Scientist: The target is subunit 5 of the Blastocystis actin-related protein 2/3 complex, or possibly one domain of it.
Target sequence: MSTSSQLSSIKNLISDVSRIEENTSKILDILNRTSDSSIPSMVSQLDDEEKPRLLKSIYIGLANPENNGKLLKWFNEISESSNIGVVVKAVNSL
Our starting design is a 94-residue minibinder: NSELEEEGLEYIKRVVEELRKKYPDFPEYIEDLEKIFGNVRGDEAGEVAEFLKKALKDPKKGIKIATEYAEKNERVATIMARVAPVLLVLAENS

Co-folded model of the target and the binder:
């Protein structure tokens, strides 16, 4: 699955806020398949509405503390690229 | 070492009790922290306790600590990444 196709799929899956929890397993599957080198570029193409939506799915995935190396890389990239409000929005939407 | 593990676990327990008293209007966030800390192994308790000493004073620094810790210990970094955002939301609501 190409980087462009992965990004389009992520954007689709997070486009409806009411379905993010429902879509979380699909979202996490894409995030775990993304190459590490692609993460910064993909995060740079998410806007300030999309970032907290994606963080919500990541946060759900981190509930299981095992084998989260990839998700932690996504978490790191989003949190570094964003203001603190993105993190607050993600936690408050839980 | 069982003494270091017990000291770490006792500190974590005391932190939860203090947060419950400080933020009586936010029981769901405290319950989330209890569930997260339920995943802390004895040999991880010291690392989590040291993290909490820093993150309680500055939750934004806690988020940075969590994201950087993945290179050392992904499981503990996951616990930190779940905890720091909750501490941030609590601090923003006080």
What is the site like?

Colleague: It is mostly helical, with hydrophobic target residues such as Y59, L62, F75, V87 and V91, and a loop carrying P65 and E66. The binder meets it mainly with helices 4 and 5. All structures and binding effects here are computed, not measured.

Scientist: Does R82D make the binder less effective?

Colleague: Yes, it is predicted to be far less effective. Binder R82 lies against target Y59, L62 and A63 and hydrogen-bonds to the Y59 backbone. The mutant has no reliable docked pose, probably because aspartate is too short and cannot donate that bond.

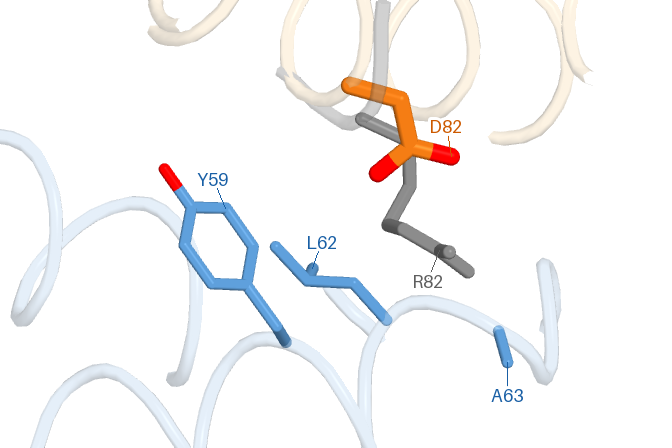
R82D beside target Y59, L62 and A63, with the old side chain gray, the new one orange and target residues blue. Dashes in these pictures mark polar contacts in a single prediction; the description keeps to bonds found in a majority of the models.

Scientist: How would you characterise R41E with L88F?

Colleague: Predicted binding is severely impaired, with no trustworthy pose. Binder R41 forms a salt bridge with target E66, which glutamate could repel. Phenylalanine may also crowd target I84, V87 and V88, where L88 sits. Either mutation could be responsible.

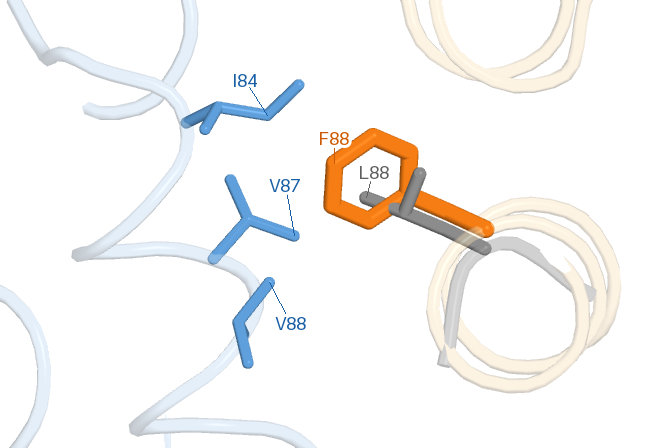
L88F with target I84, V87 and V88.

Scientist: How does the mutant with R75M and V89M compare with the working design?

Colleague: It is expected to bind far more weakly, and its placement is uncertain. Binder R75 rests on target P65 and pairs with E66, a salt bridge methionine cannot make. V89 touches target V88 and V91, and I can't separate the two effects.

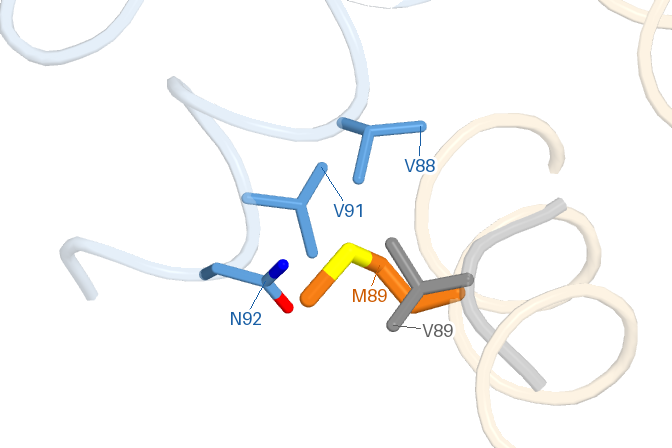
V89M laid onto the earlier pose, near target V88, V91 and N92.

Scientist: Does P85A leave binding unchanged?

Colleague: Yes, about unchanged in the prediction. Proline contacts target F75 and V87, while alanine only grazes the patch. Binder R82 loses its backbone bond, but K60 gains one to target S79 and E92 reaches target V88, perhaps compensating. We keep proline.

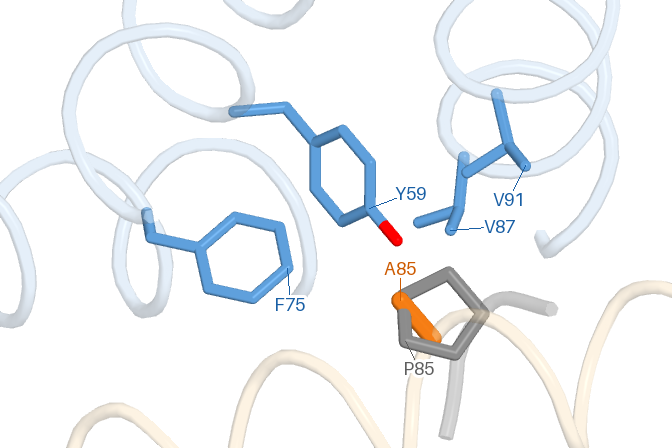
P85A among target Y59, F75, V87 and V91.

Scientist: Is the binder less effective with L88I?

Colleague: No, it should be about equally effective by the prediction. Isoleucine keeps target I84 but gives up V87 and V88, and binder T67 loses its hydrogen bond to target N76. A similarly sized aliphatic residue seems tolerable, though leucine stays.

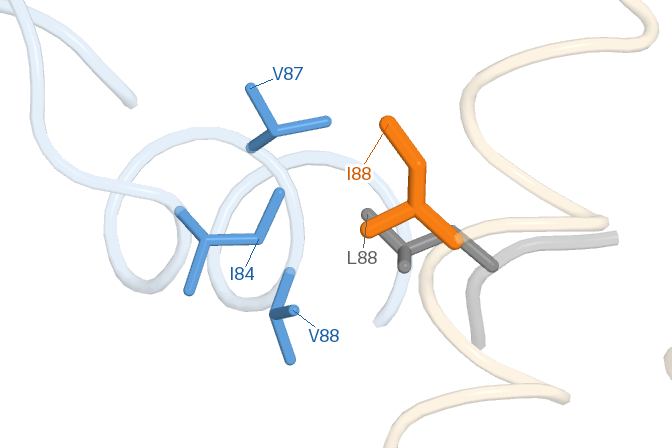
L88I facing target I84, V87 and V88.

Scientist: What is the outcome of I63Y?

Colleague: Computed binding is impaired. Isoleucine in helix 4 touches target F75 and V87, whereas tyrosine touches F75 and S79. Trading a hydrophobic partner for a polar one may be the cost.

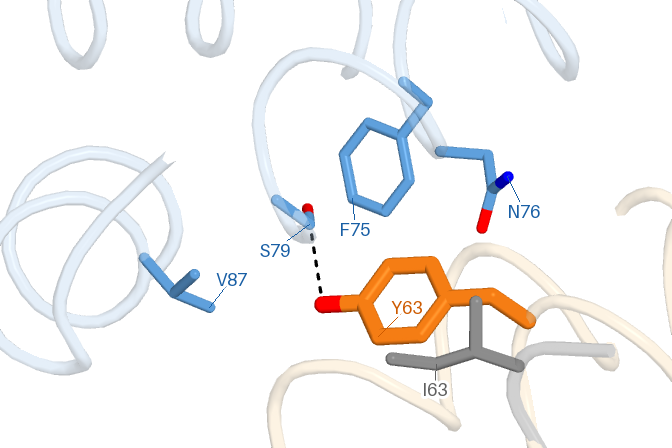
I63Y, with the old binder laid onto the new pose, near target F75, N76, S79 and V87.

Scientist: How does R75L bind relative to the working design?

Colleague: Far more weakly, the prediction says, with no dependable pose. Leucine might still cover target P65 but cannot pair with E66. This mutation stands alone, so it points to a need for the arginine, plausibly for its charge and reach.

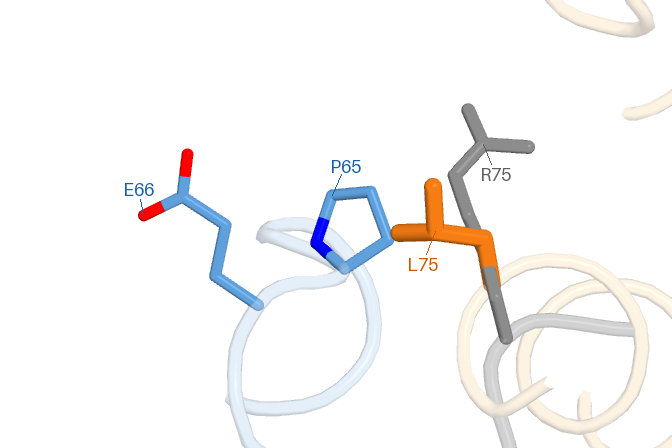
R75L beside target P65 and E66.

Scientist: Does binding stay the same with V86K?

Colleague: No, predicted binding goes down. Valine only brushes target Y59, and lysine only brushes V91. However, binder R82 loses its hold on Y59, and T67 its bond to target N76, so the harm may be indirect.

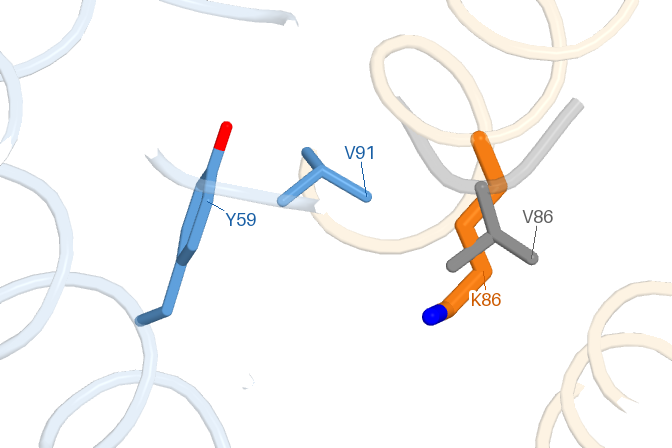
V86K near target Y59 and V91.

Scientist: Do D32E and K60E together make the binder less effective?

Colleague: No, it is predicted to be more effective, and this becomes the working design. Neither original residue has a lasting target contact. Now E32, in helix 2, just reaches target Y59, and E60, in helix 4, leans on target I84. Both may extend the interface, but neither can take the credit alone.

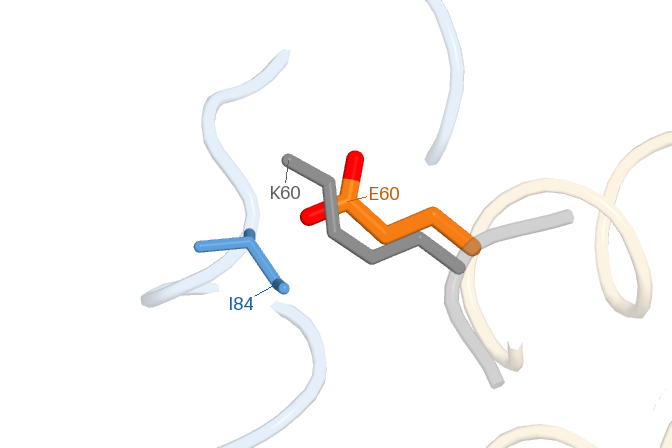
K60E next to target I84.

Scientist: Characterise R75K with A81R.

Colleague: Modelled binding is badly impaired, with no convincing pose. Lysine keeps the charge but may not reproduce arginine's pairing with target E66. A81R puts a long, charged side chain where alanine meets target F75. Both are suspects.

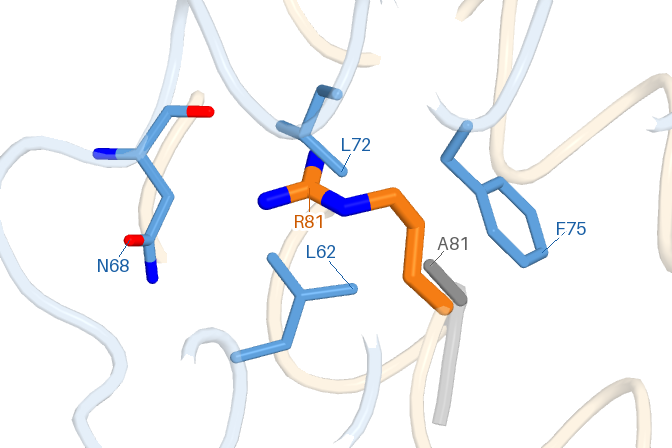
A81R laid onto the earlier pose, among target L62, N68, L72 and F75.

Scientist: How does E32A compare with the working design?

Colleague: It is expected to bind more weakly. Alanine loses glutamate's light touch on target Y59. Binder I63 also leaves target V87, although P85 gains Y59. The glutamate seems to matter more than its faint contact suggests.

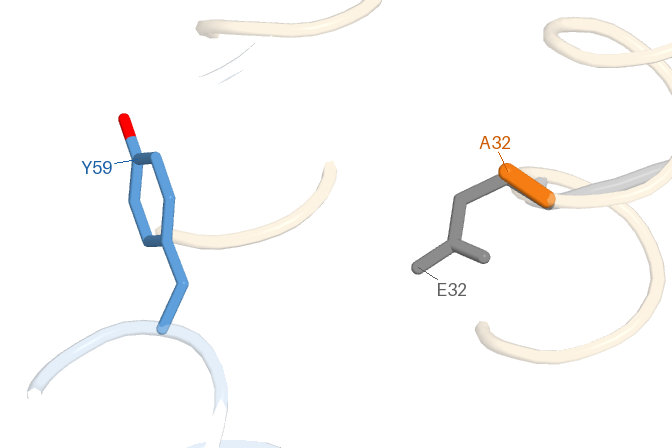
E32A near target Y59.

Scientist: Does E74H leave binding unchanged?

Colleague: No, computed binding falls sharply. Both side chains sit against target G69, so the local contact doesn't explain it. Binder T78 loses its hydrogen bond to target N68 and I63 loses target V87, which may reflect a shifted fit.

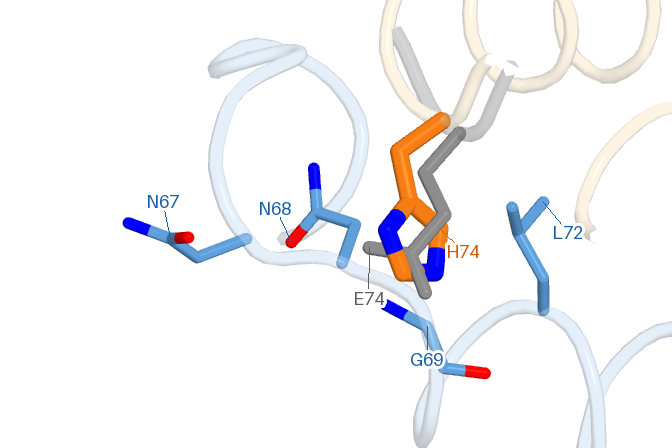
E74H with target N67, N68, G69 and L72.

Scientist: Does A81W render the binder less effective?

Colleague: Yes, far less in the prediction. Alanine touches only target F75, while tryptophan also reaches I58, Y59, L62 and L72. Yet binder T67 loses target F75 and N76, and I63 loses V87. The large ring probably wedges helix 4 away, despite its own added contacts.

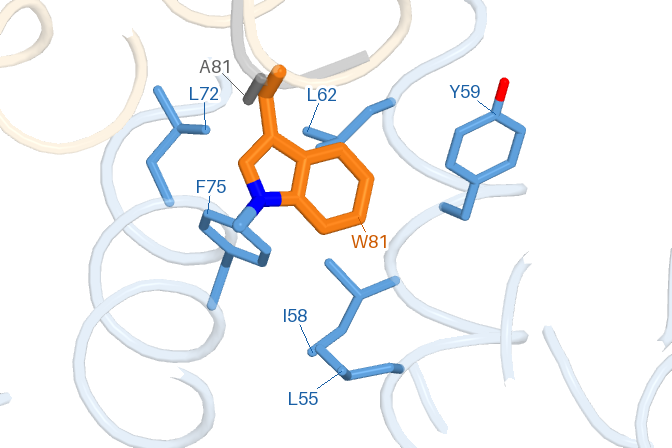
A81W among target L55, I58, Y59, L62, L72 and F75.

Scientist: And the outcome of A81L?

Colleague: Predicted binding improves, so we carry it forward. Leucine keeps target F75 and adds L62 and L72, apparently filling hydrophobic space without tryptophan's bulk. Binder I63, T67 and P85 come off F75, while N39 gains target P65, I63 gains I84 and P85 gains Y59.

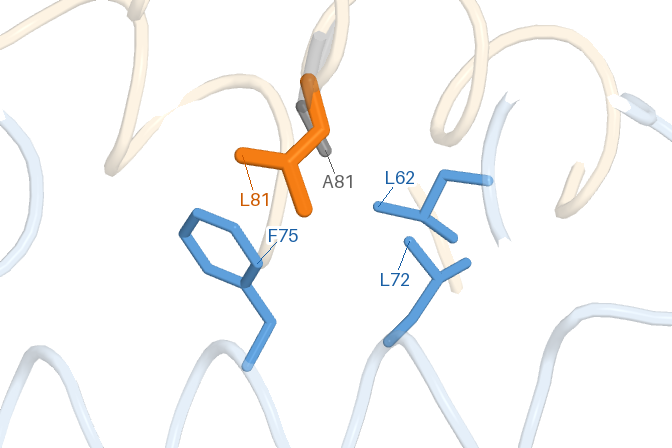
A81L with target L62, L72 and F75.

Scientist: How does A70Y bind compared with the working design?

Colleague: It is modelled as binding far more weakly. Tyrosine touches target L72 just as alanine does, and binder I63 loses target V87. There may be too little room for a ring, though the contacts don't account for so large a drop.

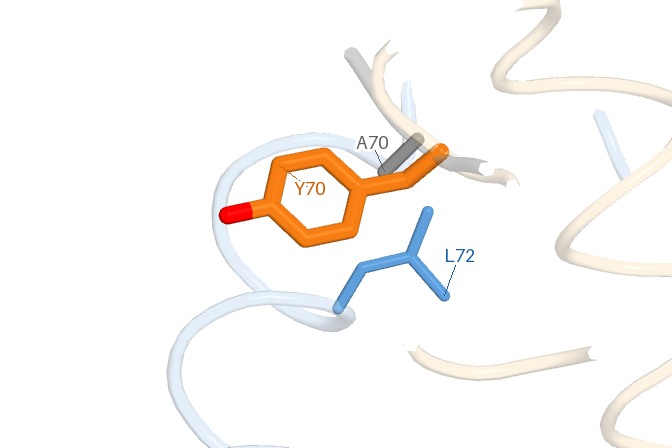
A70Y against target L72.

Scientist: Is binding unchanged by P85L?

Colleague: No, predicted binding goes up, making this the working design. Proline by now touches target Y59, V87 and V91, and leucine exchanges V87 for F75. Binder E32 gains a hydrogen bond to Y59 and packs against it and target L94, although I63 and A70 lose contacts. Since alanine makes little difference here, the gain probably comes from leucine's larger hydrophobic surface rather than from removing proline.

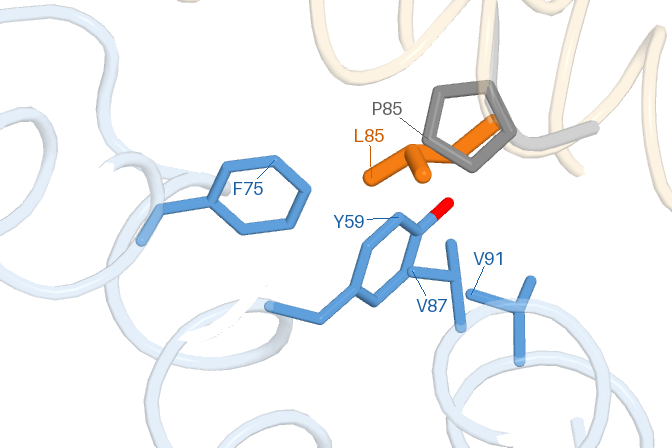
P85L among target Y59, F75, V87 and V91.

Scientist: Do D58N and E74P make the binder less effective?

Colleague: No, the prediction is about the same, so neither is kept. Binder loop position 58 stays clear of the target. P74 only skims target P65, G69 and L72, while binder A70 regains L72 and I63 loses F75. Glutamate therefore seems dispensable at 74, and histidine's problem may be its shape.

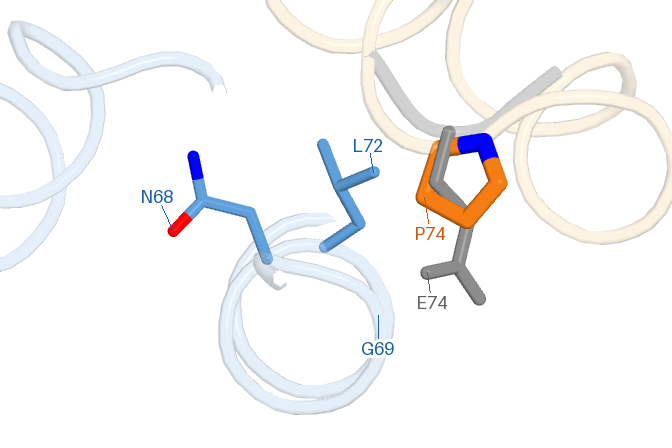
E74P near target N68, G69 and L72.

Scientist: Which design is best overall?

Colleague: The one carrying D32E, K60E, A81L and P85L. Its predicted binding is far better than the starting design's, and its interface is modelled with confidence.
Final sequence: NSELEEEGLEYIKRVVEELRKKYPDFPEYIEELEKIFGNVRGDEAGEVAEFLKKALKDPEKGIKIATEYAEKNERVATIMLRVALVLLVLAENS

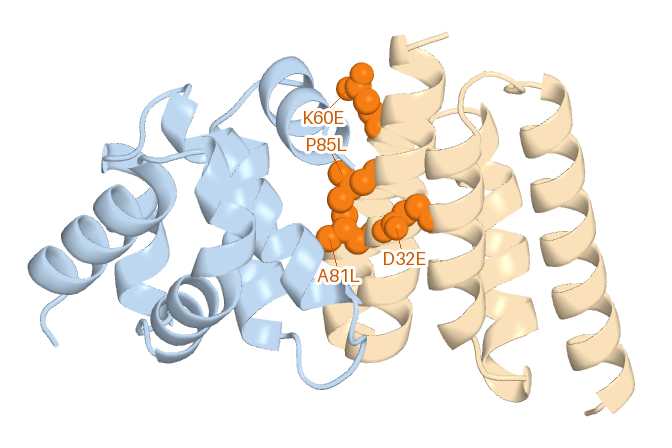
The final complex, with the target pale blue, the binder pale orange and side chains that differ from the start as orange spheres.

Scientist: So what does this target want from a binder?

Colleague: The predictions favor medium-sized aliphatic side chains over its hydrophobic face: leucines at binder 81 and 85 around target F75, isoleucine at 63, and leucine or isoleucine at 88 against target I84. They favor keeping binder R75 paired with target E66, and R82 lying across target Y59, L62 and A63. Binder R41 also pairs with E66, though its contribution is not isolated. At the edges they favor glutamate at 32, by target Y59, and less certainly at 60.

They disfavor replacing R75 or R82, lysine at 86, histidine at 74, and bulky aromatics at 63, 70 or 81. An added contact seems to help only when the rest of the interface still fits.